# A minibinder against the alpha subunit of pyruvate/2-oxoacid:ferredoxin oxidoreductase

The target was the alpha subunit of a Terrabacteria-group pyruvate/2-oxoacid:ferredoxin oxidoreductase, or possibly one domain of it.

Target sequence: MSYDPANHDFMVRTRQAKIDGIEVPDLDVDDPHGDAHVLVLGWGSTYGPVTAAVRRLRAGGSSVAQAHLRHLNPFPKNLGEVLKRYDKVIVPEMNLGQLALLLRARYLIDAHSYTQVNGMPFKAEQLATTIREVLDAQ

Starting binder, 69 residues: SKERAIKAIKELIDFAKQNGILDEKAQQYLEKIYEKFRKNYDKFTEEQREKYVDIITDFLLKYMEKQQQ

The predicted pose of the binder on its target:
């Protein structure tokens, strides 16, 4: 009956209570000229490929913003504000695209999932090409 | 807009259902909350609309986090 002993269910509930009571840092946004129209929002394991793709785009003259979520629960308090600064948010995901859907539902922003569900890592070149196509369509 | 808000929530719930993310009880709970949101959207204040969106998205976010542990 009691969840006082350390067990799986108790530890899960204790962790949830701590997360609910802890402030997460505000999301840092990398937008060097302050004029990007597109934000690339990565999460989890996509940091490396996204960073490489963004650097490639910037070397080619494109202005694009980057941010990265380390945790999904809770979101940074400023997440909605950050997302609403941009005309479009591209969300590279190694899953079925659930983050983009959740962001669209919660913040009503133009979030688009770019997924690779076959388990292969993103290639920075292909990701940069996809992002460039979005930039050119704007 | 009303159409974007309702569509976005519907797509999220349908995604969770189609991918087996929610058990049957959680699916039924979320469908009931969604139907109340959809049917009463015009009657709700903006604050009430945001509260329903937060309830739905927080429920799914916590459930998805639980699945990832």
């Amino acid at each position: 009956m009691s969840y006082d002993p350390a067990n799986h269910d108790f530890m899960v509930r204790t962790r949830q209570a701590k997360i609910d009571g802890i402030e997460v840092p505000d999301l840092d946004v990398d937008d060097p000229h302050g004029d990007a129209h597109v934000l690339v929002l990565g999460w989890g394991s996509t940091y490396g490929p996204v960073t490489a793709a963004v650097r490639r785009l910037r070397a080619g003259g494109s202005s694009v913003a980057q941010a990265h979520l380390r945790h999904l629960n809770p979101f940074p308090k400023n997440l909605g504000e950050v997302l609403k600064r941009y005309d479009k948010v591209i969300v590279p995901e190694m899953n079925l695209g659930q983050l983009a859907l959740l962001l669209r539902a919660r913040y009503l922003i133009d979030a688009h999932s770019y997924t690779q569900v076959n388990g292969m890592p993103f290639k920075a070149e292909q990701l940069a090409t996809t992002i460039r196509e979005v930039l050119d369509a704007q | 807009s009303k159409e974007r808000a309702i569509k976005a929530i519907k797509e999220l719930i349908d995604f969770a259902k189609q991918n087996g993310i929610l058990d049957e009880k959680a699916q039924q709970y979320l469908e009931k909350i969604y139907e109340k949101f959809r049917k009463n959207y015009d009657k709700f204040t903006e604050e009430q609309r945001e509260k329903y969106v937060d309830i739905i998205t927080d429920f799914l976010l916590k459930y998805m986090e639980k699945q990832q542990q």

The site centered on a target helix bearing Gln98, Leu101, Leu102, Ala105 and Arg106, flanked by loops that supplied Leu72, Asn73, Phe75, Leu96 and Leu108. The binder's first helix lay along the stretch from Leu96 to Leu108, while its third faced Arg106 and the patch around Leu72.

All structures and binding effects described here were computed, and none was tested by experiment. Each mutant was compared with the working design, the best sequence at that point, which was initially the starting binder.

## Glu65 to Lys

For the Glu65 to Lys mutant, predicted binding strength held steady. The glutamate, on the binder's third helix, only grazed the target's Asn73, and lysine did the same. Charge apparently mattered little at so peripheral a position, and Glu65 was retained.

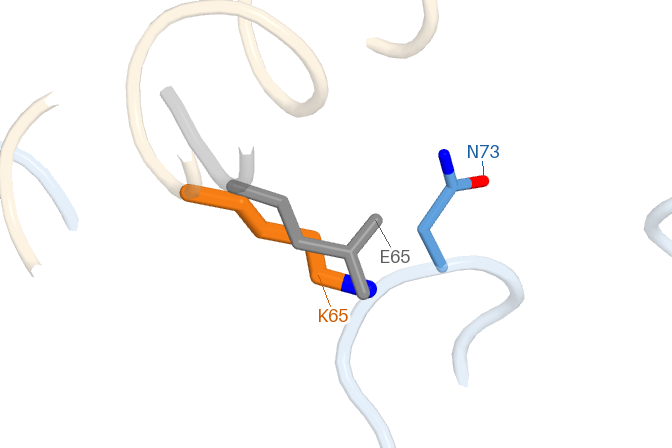
Glu65 to Lys beside target Asn73, with the old side chain in gray, the new one in orange and target residues in blue. Dashes in these pictures mark polar contacts in a single prediction; the text goes by what most predictions agree on, which may be fewer bonds.

## Glu11 to Lys

With Glu11 changed to Lys, the modeled interface became neither stronger nor weaker. This first-helix position went from brushing the target's Leu101 to resting against it, as lysine's long methylene chain allows. Elsewhere, the binder's Leu61 lost contact with target Asn73. The differences may have been minor or may have canceled, and the change was not adopted.

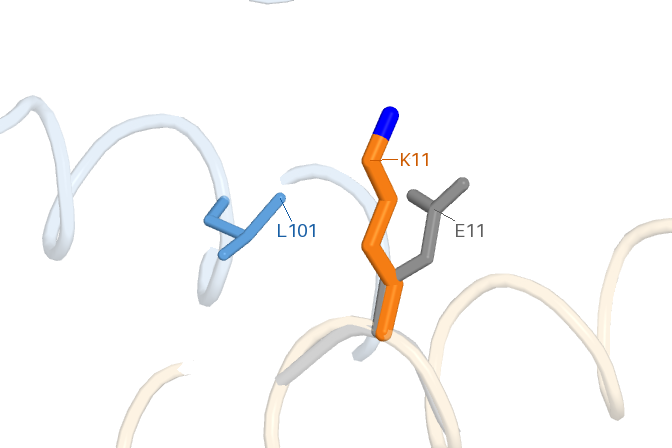
Glu11 to Lys, shown with target Leu101.

## Asp58 to Glu

Changing Asp58 to Glu gave a binder predicted to be looser than the working design. The aspartate, on the third helix, had formed a salt bridge with the target's Arg106. Glutamate made no stable contact with the target, and the binder's neighboring Thr57 lost its hydrogen bond to the same arginine. The extra methylene probably carried the carboxylate out of position, so Asp58 stayed.

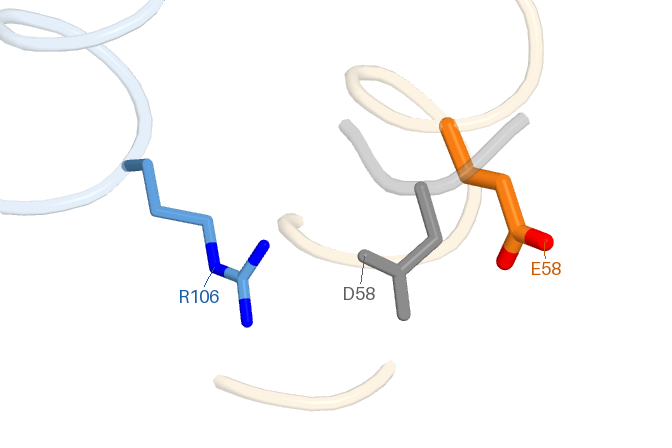
Asp58 to Glu, shown with target Arg106.

## Glu65 to Thr

Judged against the working design, the Glu65 to Thr mutant had an equally firm predicted hold. Threonine exchanged the glancing contact with target Asn73 for packing against Leu72. Its methyl group suited a leucine neighbor, but the contact was evidently worth little, and the working design stood.

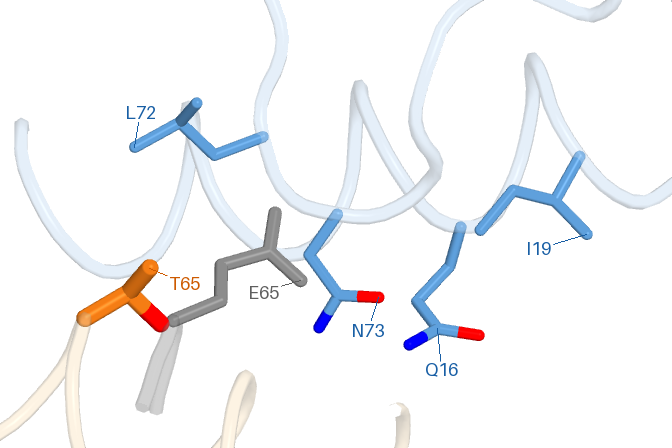
Glu65 to Thr, shown with target Gln16, Ile19, Leu72 and Asn73.

## Glu65 to Leu

Glu65 to Leu left computed binding level. Leucine also reached the target's Leu72, and the binder shifted on the site. Since acidic, basic, small polar and hydrophobic side chains had all fared alike, position 65 appeared to contribute little. Glutamate remained.

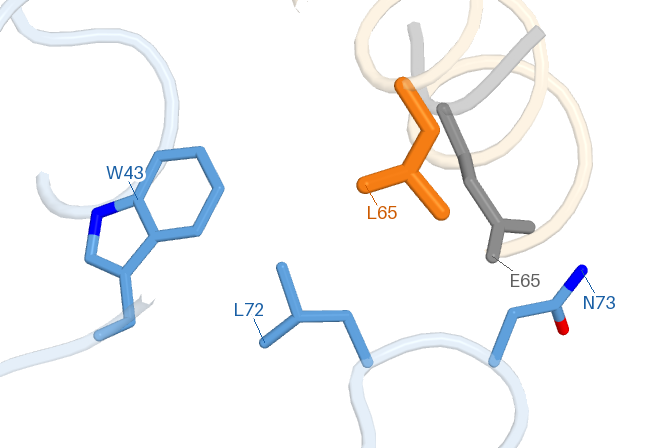
Glu65 to Leu, shown with target Trp43, Leu72 and Asn73.

## Phe15 to His

For the Phe15 to His mutant, the predicted strength of binding grew. The phenylalanine, on the first helix, had lain against the target's Leu96, Gln98 and Leu101. Histidine preserved those contacts and added a hydrogen bond to the backbone of Leu96. The binder also settled differently, bringing its Arg4 against target Leu108 and its Met64 against Leu99.

An imidazole offers a flat surface for packing together with nitrogens able to hydrogen-bond. That combination probably suited a spot where leucine side chains adjoined accessible backbone, though the repositioning may have contributed too. His15 entered the working design.

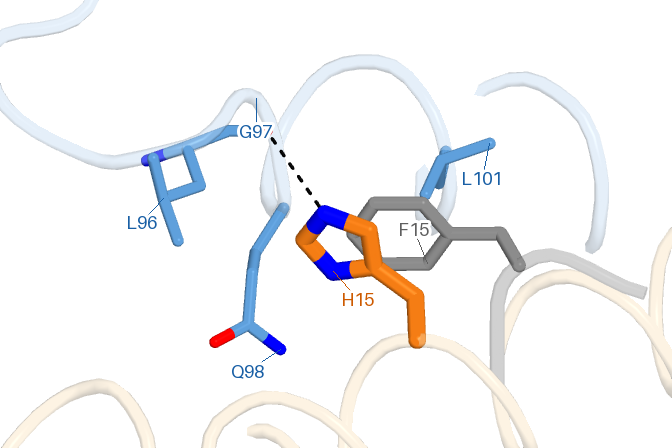
Phe15 to His, shown with target Leu96, Gly97, Gln98 and Leu101.

## Asp54 to Asn

With Asp54 changed to Asn, the modeled interface became stronger. On the third helix, a salt bridge to the target's Arg106 gave way to a hydrogen bond with the same residue. The contacts alone did not explain the gain. One possibility was that Asp58 already balanced the arginine's charge, so that a neutral amide, cheaper to desolvate and not repelled by Asp58, made the better companion. Asn54 was carried forward with His15.

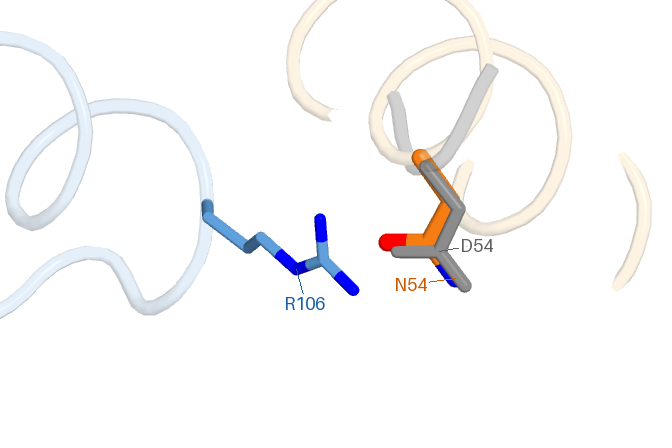
Asp54 to Asn, shown with target Arg106.

## Met64 to Tyr

Changing Met64 to Tyr gave a binder predicted to be about as tight as the working design. The third-helix methionine had touched the target's Gln98 and Leu99. Tyrosine kept Gln98 but traded Leu99 for Leu102, while the binder's Glu65 came to rest on target Leu72. One nonpolar contact seemed to substitute for another, and Met64 was kept.

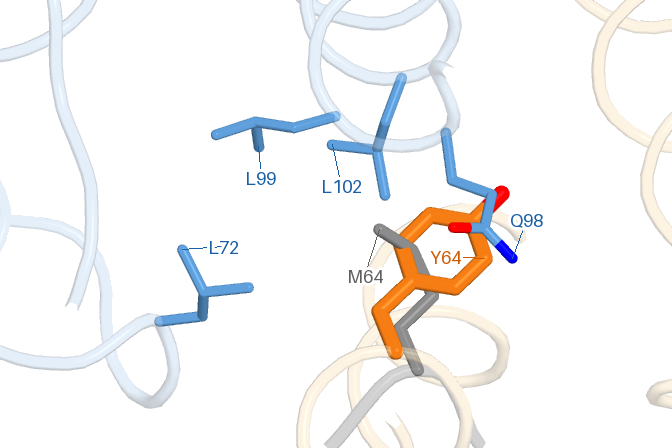
Met64 to Tyr, shown with target Leu72, Gln98, Leu99 and Leu102.

## Leu12 to Ile

Judged against the working design, the Leu12 to Ile mutant had a far looser predicted hold. From the first helix, leucine had fitted against Leu101, Leu102 and Ala105 of the target helix. Isoleucine reached the leucines but not Ala105, which also lost touch with the binder's Ile9, although Asn54 gained packing against target Arg106. Because the two side chains are isomers, shape was the likely cause: branching next to the backbone may have kept the helices from nesting closely. Leu12 stayed.

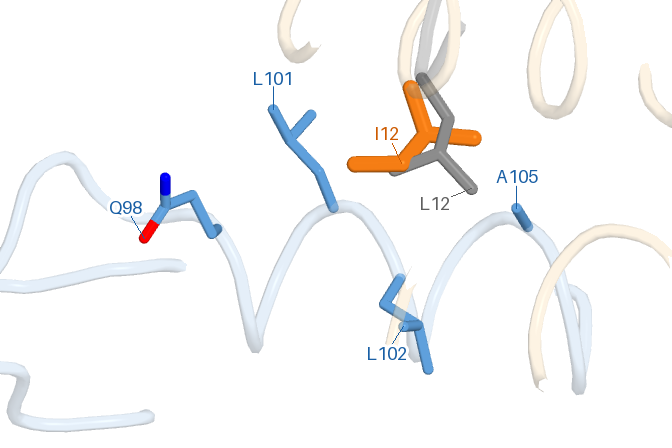
Leu12 to Ile, shown with target Gln98, Leu101, Leu102 and Ala105.

## Leu12 to Tyr

Leu12 to Tyr sent computed binding sharply down. Tyrosine likewise met the target's Leu101 and Leu102 and missed Ala105. The binder moved, its Leu61 touching target Asn73 and its Asn54 losing the hydrogen bond to Arg106. Taken with the isoleucine result, this suggested a close fit that accepted neither different branching nor a bulky ring. The change was discarded.

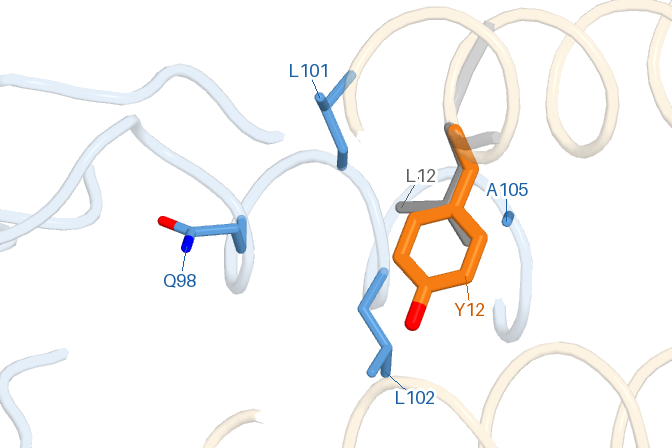
Leu12 to Tyr, shown with target Gln98, Leu101, Leu102 and Ala105.

## Ala5 to Tyr

For the Ala5 to Tyr mutant, predicted binding stayed about the same. Near the start of the first helix, alanine had by now only slight contact with the target's Leu108, whereas tyrosine lay against it. The binder's Leu12 meanwhile gained target Gln98 and lost Ala105. Losing that contact was evidently tolerable here, so it probably did not account by itself for the large penalties at position 12. Ala5 was retained.

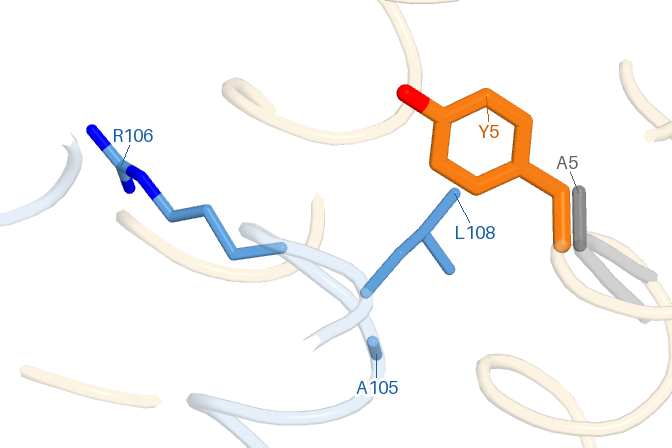
Ala5 to Tyr, shown with target Ala105, Arg106 and Leu108.

## Leu61 to Met

With Leu61 changed to Met, the modeled interface became weaker. Both side chains reached from the third helix to the target's Leu72, Phe75 and Leu102, but the binder shifted. Its Leu12 traded target Ala105 for Gln98, His15 touched Gly97, and the Ala16 backbone hydrogen-bonded to Gln98. These contacts gave no clear reason for the loss; flexible, unbranched methionine may have filled the hydrophobic patch less snugly. Leu61 remained.

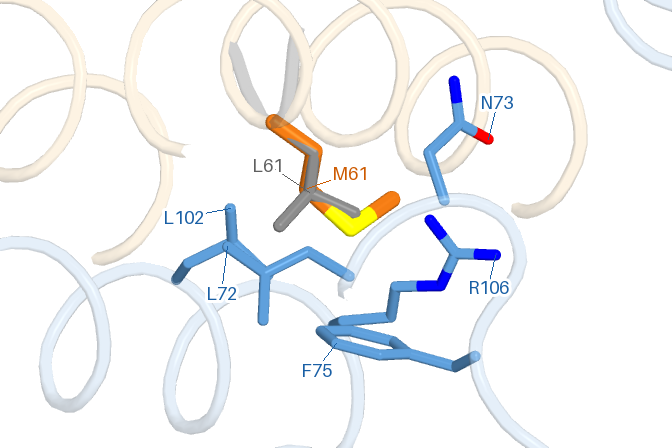
Leu61 to Met, shown with target Leu72, Asn73, Phe75, Leu102 and Arg106.

## Leu61 to Asn

Changing Leu61 to Asn gave a binder predicted to be much looser than the working design. Asparagine hydrogen-bonded to the backbone of target Leu72 and still touched Leu102, but gave up the packing against Leu72 and Phe75. The binder's Ile9 also parted from target Ala105. A hydrogen bond was apparently poor compensation for placing an amide among nonpolar side chains, and the mutant was set aside.

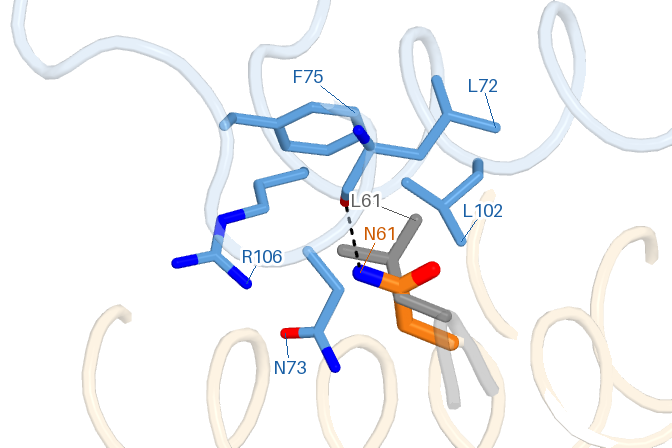
Leu61 to Asn, shown with target Leu72, Asn73, Phe75, Leu102 and Arg106.

## Asp58 to Glu, with His15 and Asn54 present

Judged against the current working design, the Asp58 to Glu mutant again had a looser predicted hold. In place of the salt bridge, glutamate merely skimmed the target's Arg106 and Asn73. The binder's Thr57 once more lost its hydrogen bond to Arg106, while Leu61 gained contact with Asn73. The same result in both backgrounds suggested that side-chain length mattered here, and aspartate was kept.

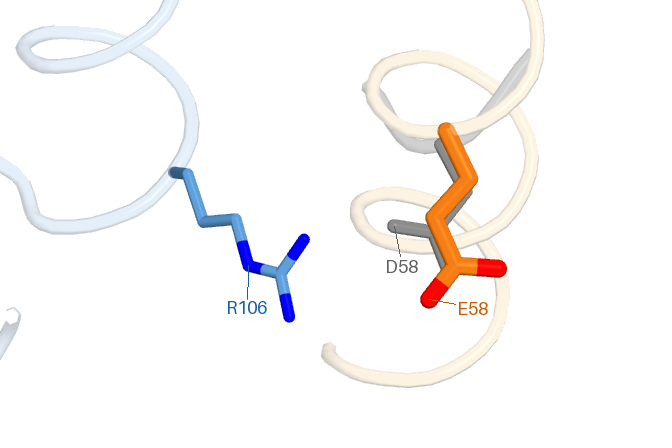
Asp58 to Glu, shown with target Arg106.

## Leu61 to Trp

Leu61 to Trp brought computed binding down. The indole retained the target's Leu72 and Leu102, reached Trp43 and Leu99, and hydrogen-bonded to the Leu72 backbone, but lost Phe75. Elsewhere, the binder's Ile9 separated from target Ala105, and Met64 from Leu99. The large ring may have disturbed its neighbors' packing. Across the substitutions at this position, fit seemed to count for more than reach, and leucine stayed.

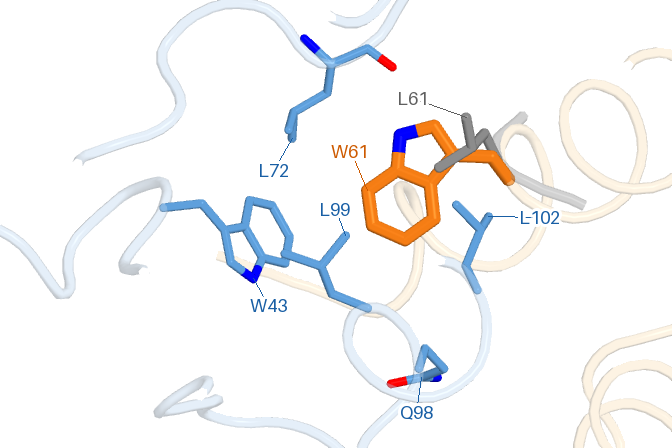
Leu61 to Trp, shown with target Trp43, Leu72, Gln98, Leu99 and Leu102.

## Ala8 to Glu

For the Ala8 to Glu mutant, predicted binding strengthened. The first-helix alanine had touched only the target's Ala105. Glutamate kept that contact, extended along Arg104 and Leu108, and formed a salt bridge with Arg104. The binder's Arg4 gained a hydrogen bond to the backbone of target Ile109, although it also came close to the like-charged Arg104. The new carboxylate plausibly eased that repulsion while its methylenes added packing. Glu8 was adopted.

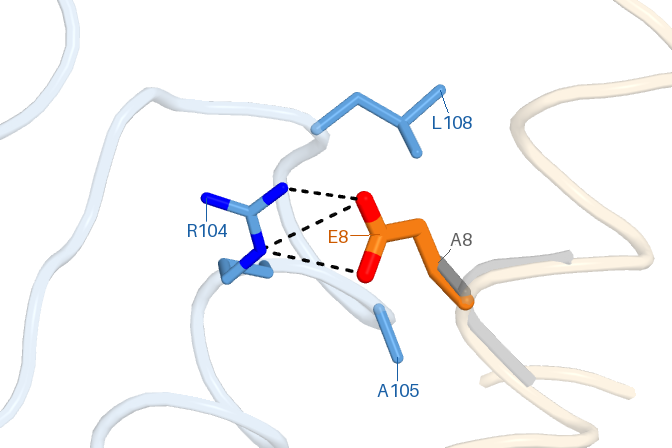
Ala8 to Glu, shown with target Arg104, Ala105 and Leu108.

## The final design

The best design combined Ala8 to Glu, Phe15 to His and Asp54 to Asn. It was predicted to bind far better than the starting binder, and its interface was modeled with confidence.

Final sequence: SKERAIKEIKELIDHAKQNGILDEKAQQYLEKIYEKFRKNYDKFTEEQREKYVNIITDFLLKYMEKQQQ

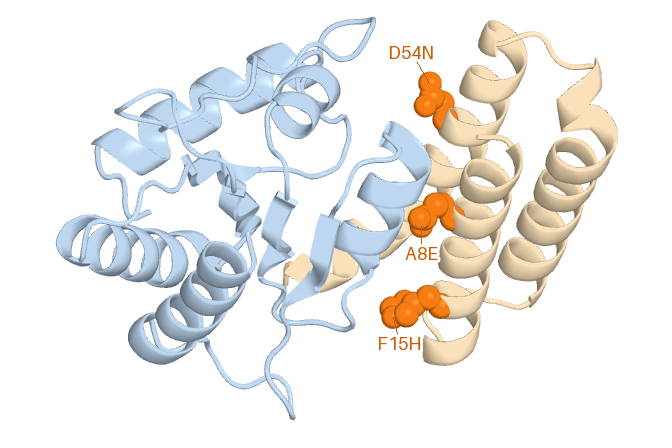
The whole final complex, with the target in pale blue, the binder in pale orange and the side chains that differ from the start as orange spheres.

## What the target asked of a binder

The predictions favored leucine at binder positions 12 and 61, the first against the target's Leu101, Leu102 and Ala105, the second against Leu72, Phe75 and Leu102. They argued against beta-branching or a large ring at 12, and against a polar, more flexible or bulkier side chain at 61.

Around this core, the models preferred well-placed polar groups: histidine at binder position 15, packing while hydrogen-bonding to the target's Leu96 backbone, and glutamate at 8, paired with target Arg104. The target's Arg106 was best served by the binder's neutral Asn54 and short, acidic Asp58, supported by Thr57; lengthening Asp58 to glutamate was a change to avoid. Binder positions 5, 11, 64 and 65 tolerated the substitutions tried, but new nonpolar contacts there brought no predicted gain.